Interviewer: The target is a GntR family transcriptional regulator from Pseudomonadota: MAYHWNDSQPIYLQLADQIKDLILNEDVTTGEALPSVRQLAIDYQVNPITVSKSYQILVDEDLITKKRGLGMFVSDHAKKILHQQQRQEFIDHQWPQVLHKIAQLDIDIDALIESLEKTGRKP

The starting nanobody, numbered sequentially, is: QVQLQESGGGLVQAGGSLRLSCAASGSISGIIVTGWYRQAPGKQRELLASITSDGSTNYADSVKDRFTISRDNAKNTVYLQINSLKPEDTAVYYCNSRKLLLPLWTKEYWGQGTQVTVSS

Structure prediction before any mutation:
């Protein structure tokens, strides 16, 4: 079954984001191998160059490493690196957009604050 | 990562019943099938029943008259009702879920097991 890509982003960015999610969720962990470029290109029905670009992004961000002759592996501390990157992205870019929308729609701030207190004080 | 927690095992007399529970937590989106297995001492682990994400069920011939698998999506829990228990059913019972990570790439997750002991 062919995977459906979002048309608003390059495929190689979307694939890289999916792999980041696997690492962040601990579905793949330190030292685990990723599928080969060839295998993943077949499975997604995309050009191997697209997969190579995705893996190169992850290598450049120290999230995976290439072991010569063995393939690509999840790096030490990959989850810590990724957690910091995604936390910063949320604070710098996503949260301001949420705040803008709250103001634009006149959403009740007291209800939102209550919801945040329940979430932020637990697990 | 998916965490599976089994419960509901214990000591029961022959002819009795138990309901085993397998509660899933963590990153559970993408689980495509959950199954119950058992392993008696010195024997191979065997599949008893499975349920797919769309609700299809499958049973081993040895248990299909006595065991029923079901799922509560609101609780992210898969149940195994085990009726008319026999001493031969004594084993550690394990829950297993298979999650789709990428096309054609799956990973299995196992619980730690719950002991079922059937006395005569």
């Amino acid at each position: 079954m062919a995977y459906h890509w979002n048309d608003s982003q390059p495929i190689y960015l979307q694939l890289a984001d999916q792999i980041k999610d696997l690492i962040l969720n601990e579905d793949v962990t330190t030292g685990e191998a990723l599928p080969s470029v060839r295998q993943l290109a077949i499975d997604y029905q995309v050009n191997p160059i697209t997969v190579s670009k995705s893996y190169q992004i992850l290598v450049d961000e120290d999230l995976i490493t290439k072991k010569r002759g063995l393939g690509m592996f999840v790096s030490d501390h990959a989850k810590k690196i990724l957690h910091q990157q995604q936390r910063q992205e949320f604070i710098d870019h996503q949260w301001p957009q949420v705040l803008h929308k709250i103001a634009q729609l006149d959403i009740d701030i007291d209800a939102l604050i209550e919801s945040l207190e329940k979430t932020g004080r637990k697990p | 990562q998916v965490q599976l927690q089994e419960s509901g095992g214990g000591l029961v007399q022959a002819g009795g019943s138990l309901r085993l529970s397998c509660a899933a937590s963590g990153s559970i989106s993408g689980i495509i099938v959950t199954g119950w297995y058992r392993q008696a001492p010195g024997k191979q682990r065997e599949l008893l029943a499975s349920i797919t994400s769309d609700g299809s069920t499958n049973y081993a011939d040895s248990v299909k008259d006595r065991f029923t698998i079901s799922r509560d999506n609101a609780k992210n829990t898969v149940y195994l009702q085990i009726n008319s228990l026999k001493p031969e059913d004594t084993a550690v019972y394990y829950c297993n879920s298979r999650k789709l990570l990428l096309p054609l790439w799956t990973k299995e997750y196992w619980g730690q097991g719950t002991q079922v002991t059937v006395s005569s």

Designer: All the structures and effects here come from comparing computed predictions, and none is measured.

Interviewer: Round one is K107V. In the binder's CDR3, K107 forms a salt bridge with target E32 and a hydrogen bond to the backbone of target D27. Is binding tightened or loosened?

Designer: Loosened, by the look of the prediction, and no reliable pose emerges. Valine is short and uncharged, so it presumably loses both interactions. We keep K107.

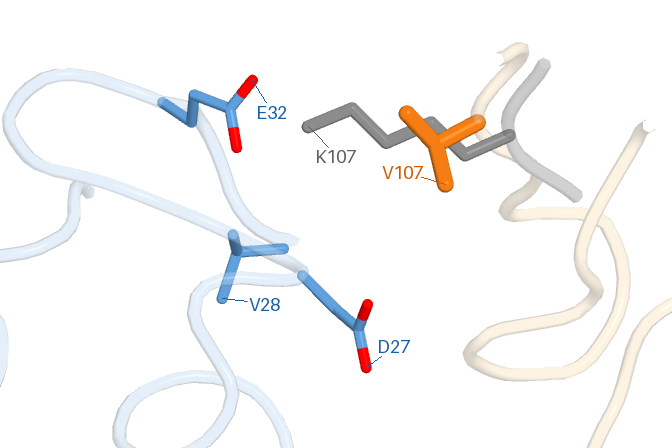
K107V near target D27, V28 and E32, with the old side chain gray, the new one orange and target residues blue. Only one of the repeated predictions is pictured each time, with dashes for its possible hydrogen bonds; the discussion ignores those that don't recur across predictions.

Interviewer: S29, in the binder's CDR1, has no consistent contact with the target. Is binding enhanced by the S29Y variant?

Designer: No, it is predicted to be essentially unaltered. Tyrosine finds no lasting partner either, so the parent sequence stays.

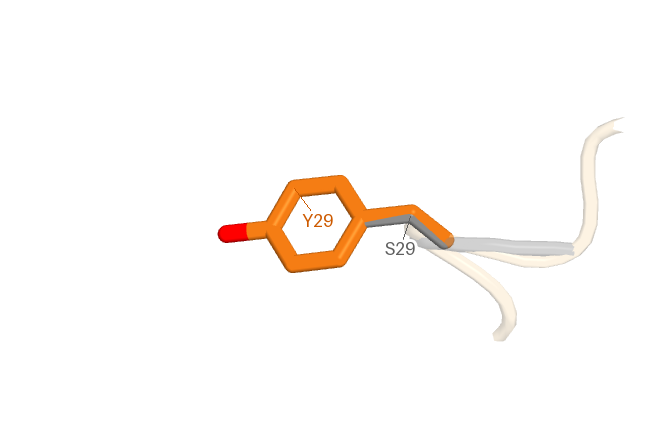
S29Y, with no target residue close enough to be drawn.

Interviewer: Binder K99, in CDR3, lies against target D27 and forms a salt bridge with it. Does K99Y leave binding intact?

Designer: No, it impairs predicted binding, and the pose becomes uncertain. Tyrosine offers no positive charge to pair with the aspartate, which likely explains the loss. K99 stays.

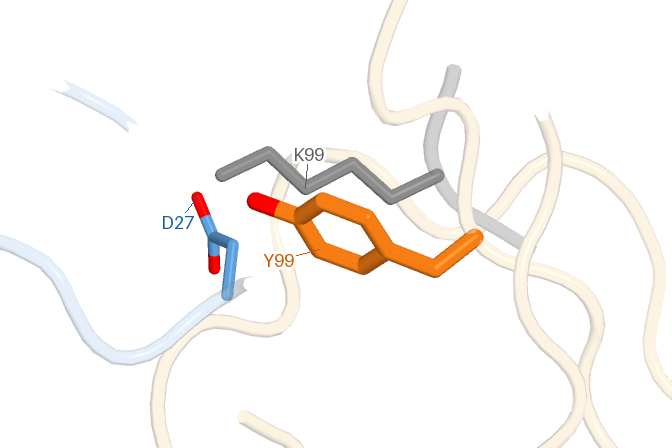
K99Y beside target D27.

Interviewer: The binder's CDR3 residue L102 nestles against target helix residues L22, L40 and Y44. How would binding shift with L102N?

Designer: It would likely weaken, and the model cannot place the variant with confidence. A polar amide is probably a poor match for that hydrophobic patch, so we keep leucine.

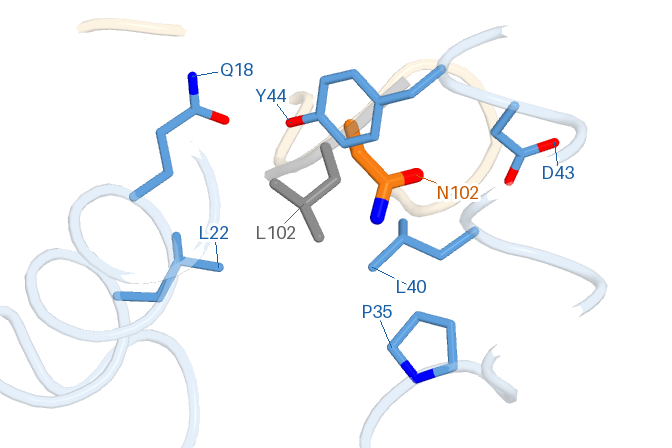
L102N laid onto the earlier design's pose, near target L22, L40 and Y44.

Interviewer: Also in CDR3, binder W105 rests on target loop residues V28, L34 and P35. With W105D, is binding tightened or loosened?

Designer: Loosened, the prediction suggests, with no dependable pose. Aspartate replaces a broad ring with a small charged group that seems ill suited to covering nonpolar residues. W105 remains.

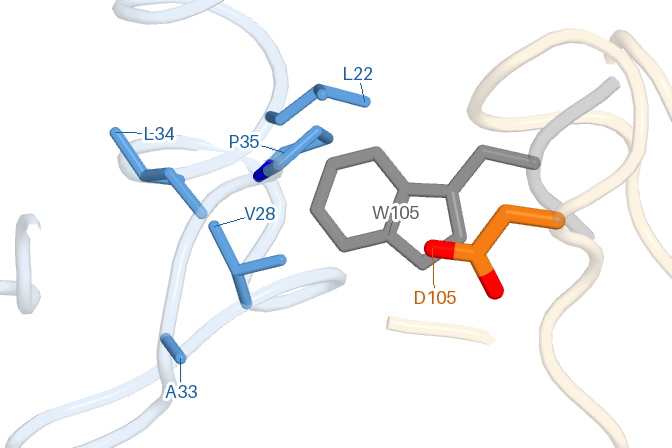
W105D laid onto the earlier design's pose, near target V28, L34 and P35.

Interviewer: Binder L104, in CDR3, contacts D43 on a target helix. Is binding enhanced by L104F?

Designer: Yes, predicted binding is enhanced. Phenylalanine touches the same D43, so the contacts don't explain the gain. L104F enters the parent sequence.

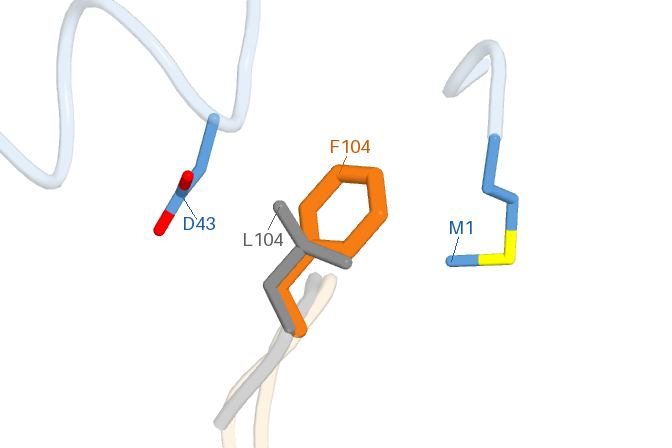
L104F with target M1 and D43.

Interviewer: In that parent, the binder's CDR1 residue S27 sits against target N25 and hydrogen-bonds to target D27. Does S27D leave binding intact?

Designer: No, it severely impairs predicted binding, leaving no trustworthy pose. The new carboxylate may be repelled by the target's aspartate, and it is bulkier than serine. We keep S27.

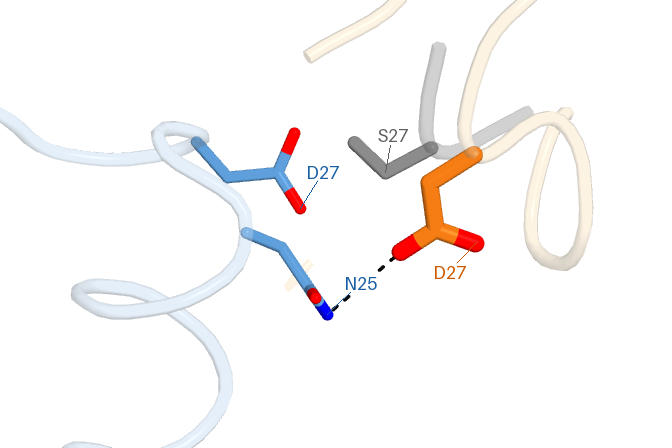
Binder S27D near target N25 and D27.

Interviewer: Back to binder L102, against target L22, L40 and Y44. How would binding shift with L102I?

Designer: It would likely weaken a great deal, and the pose is unresolved. Isoleucine is similarly hydrophobic but branches closer to the backbone. Together with the asparagine result, this suggests that the patch needs leucine's shape as well as its nonpolar character. L102 stays.

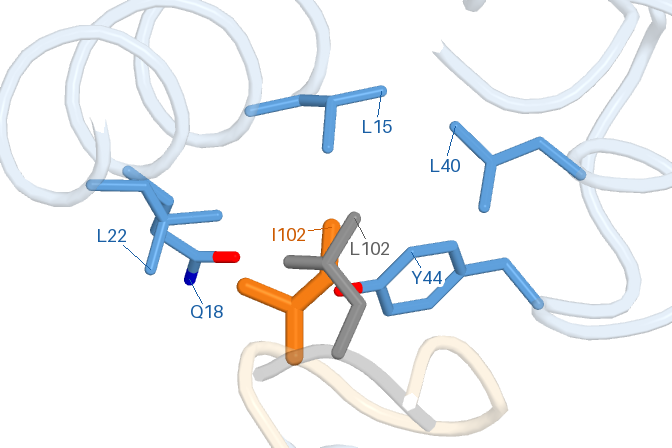
L102I among target L15, Q18, L22, L40 and Y44.

Interviewer: Binder F104 lies against target D43. With F104P, is binding tightened or loosened?

Designer: Loosened, going by the model, which settles on no convincing pose. Proline restricts the backbone and lacks an amide hydrogen, so it may distort CDR3. The parent keeps F104.

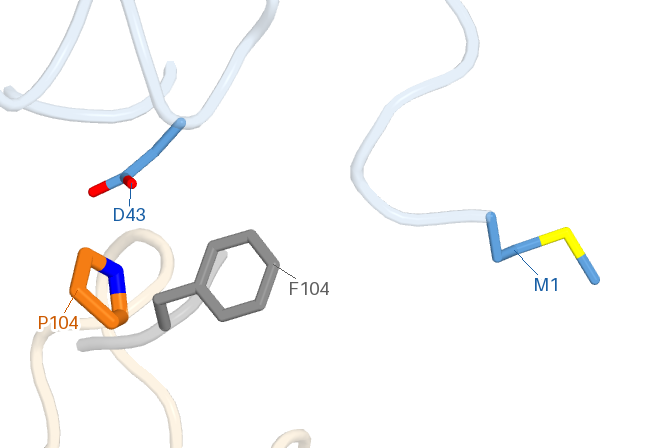
F104P with target M1 and D43.

Interviewer: Binder S27 still touches target N25 and hydrogen-bonds to target D27. Is binding enhanced by S27N?

Designer: No, it is predicted to be diminished, though less than with aspartate, and the placement is uncertain. Asparagine is neutral, so charge cannot be the whole story. Serine's small hydroxyl probably fits best here, and we retain it.

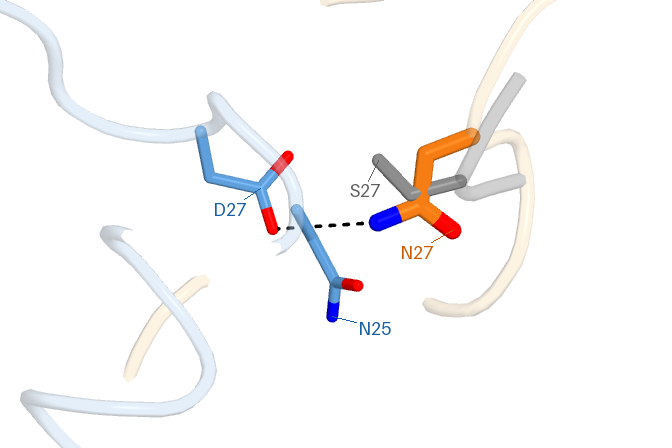
Binder S27N near target N25 and D27.

Interviewer: In the current parent, the binder's CDR3 residue P103 leans on target Y44. Does P103A leave binding intact?

Designer: Yes, and it improves it in the prediction. A103 touches target D43 and Y44 and makes a backbone hydrogen bond to Y44, while binder L102 now also reaches target I19. Removing proline frees a backbone NH and may let the loop settle closer. P103A joins L104F in the parent sequence.

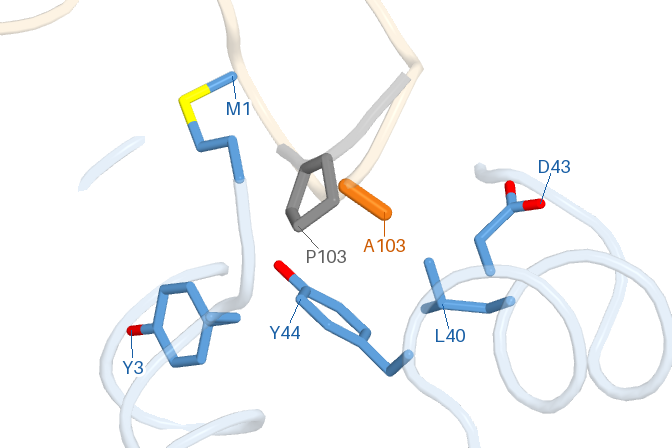
P103A near target L40, D43 and Y44.

Interviewer: Binder W105 covers target V28, L34 and P35. How would binding shift with W105Y?

Designer: It would likely weaken. Tyrosine keeps P35 but loses V28 and L34, and a new contact between binder L102 and target P35 does not compensate. With aspartate also faring worse, the site seems to need tryptophan's broad surface. W105 stays.

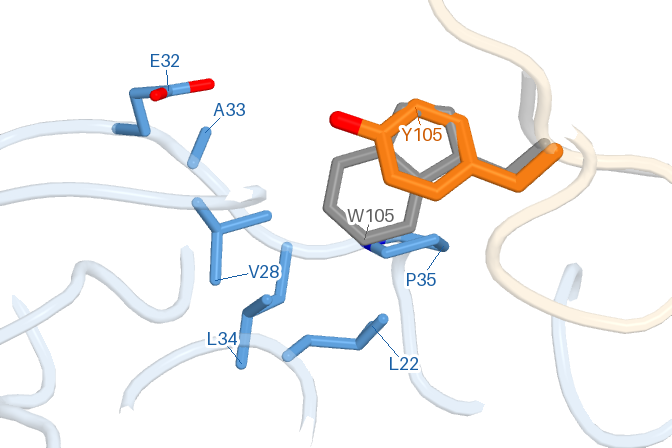
W105Y near target V28, L34 and P35.

Interviewer: The binder's L101, in CDR3, is in contact with target L22 and D27. With L101Q, is binding tightened or loosened?

Designer: Greatly loosened, by the look of the model, with no credible pose. A polar amide probably cannot replace leucine's hydrophobic contact with L22. We keep L101.

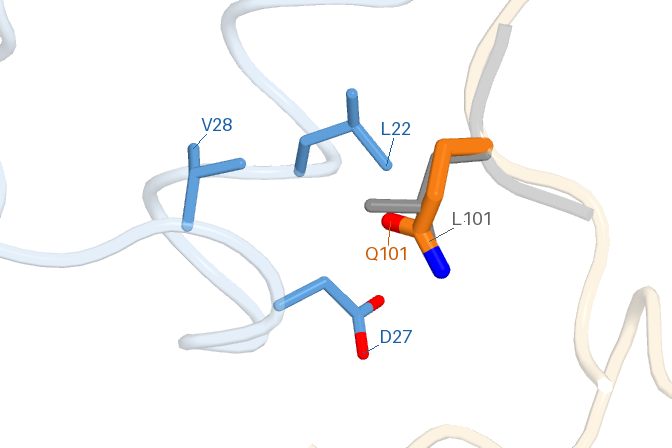
L101Q near target L22, D27 and V28.

Interviewer: Take that same leucine, beside target L22 and D27. Is binding enhanced by L101K?

Designer: No, predicted binding is sharply diminished, and the pose is again doubtful. Lysine could in principle pair with D27, but both substitutions suggest that nonpolar contact with L22 matters more. The parent is unchanged.

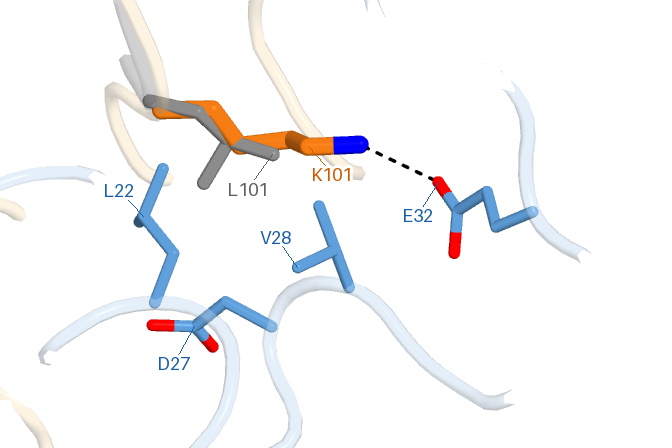
L101K near target L22, D27, V28 and E32.

Interviewer: Binder F104 still rests against target D43. Does F104G leave binding intact?

Designer: Yes, and it is predicted to improve it, although glycine only grazes D43. A large side chain therefore seems unnecessary. Glycine's flexibility may help the loop turn where proline hinders it, but that doesn't explain why phenylalanine beats leucine. F104G is carried forward.

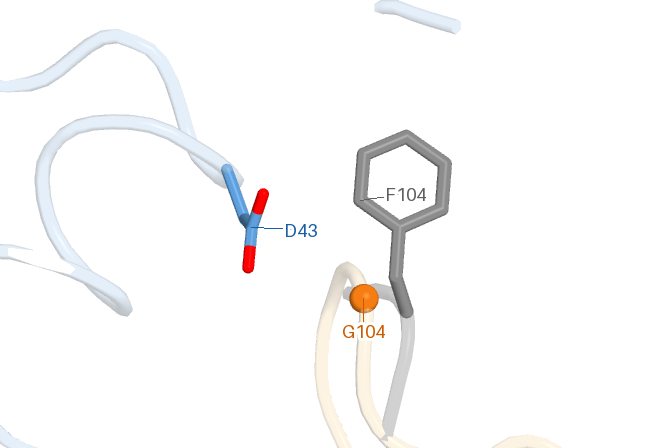
F104G beside target D43.

Interviewer: Which design comes out best overall?

Designer: The one carrying P103A and L104G relative to the start. Its predicted binding is far better, with moderate confidence in the modelled interface.

Its sequence is: QVQLQESGGGLVQAGGSLRLSCAASGSISGIIVTGWYRQAPGKQRELLASITSDGSTNYADSVKDRFTISRDNAKNTVYLQINSLKPEDTAVYYCNSRKLLLAGWTKEYWGQGTQVTVSS

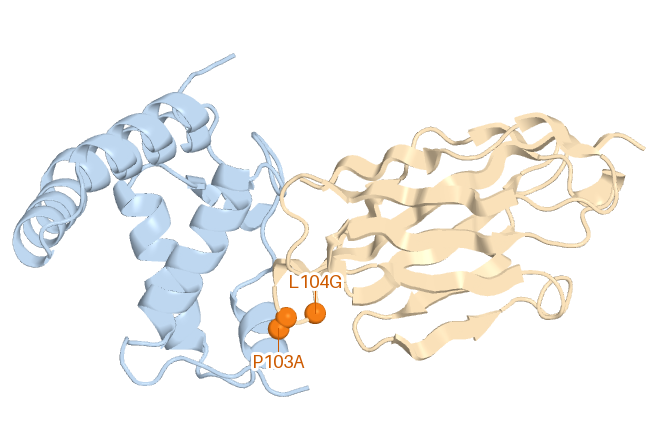
The whole final complex, with the target pale blue, the binder pale orange and side chains that differ from the start as orange spheres.

Interviewer: What does this target want from a binder?

Designer: The predictions favor a hydrophobic CDR3 segment flanked by positive charges. Binder L101 meets target L22, binder L102 fits among target I19, L22, L40 and Y44, and binder W105 spans target V28, L34 and P35. Binder K99 and K107 pair with target D27 and E32, respectively.

Target D27 also hydrogen-bonds with binder Q1, S27 and Y109, though Q1 and Y109 are untested. The predictions prefer a small serine at binder position 27 and, near target D43 and Y44, alanine at binder 103 followed by glycine at 104.

They argue against proline at 103 or 104, polar replacements for the leucines at 101 and 102, isoleucine at 102, a smaller side chain at 105, aspartate or asparagine at 27, and losing the lysine at 99 or 107.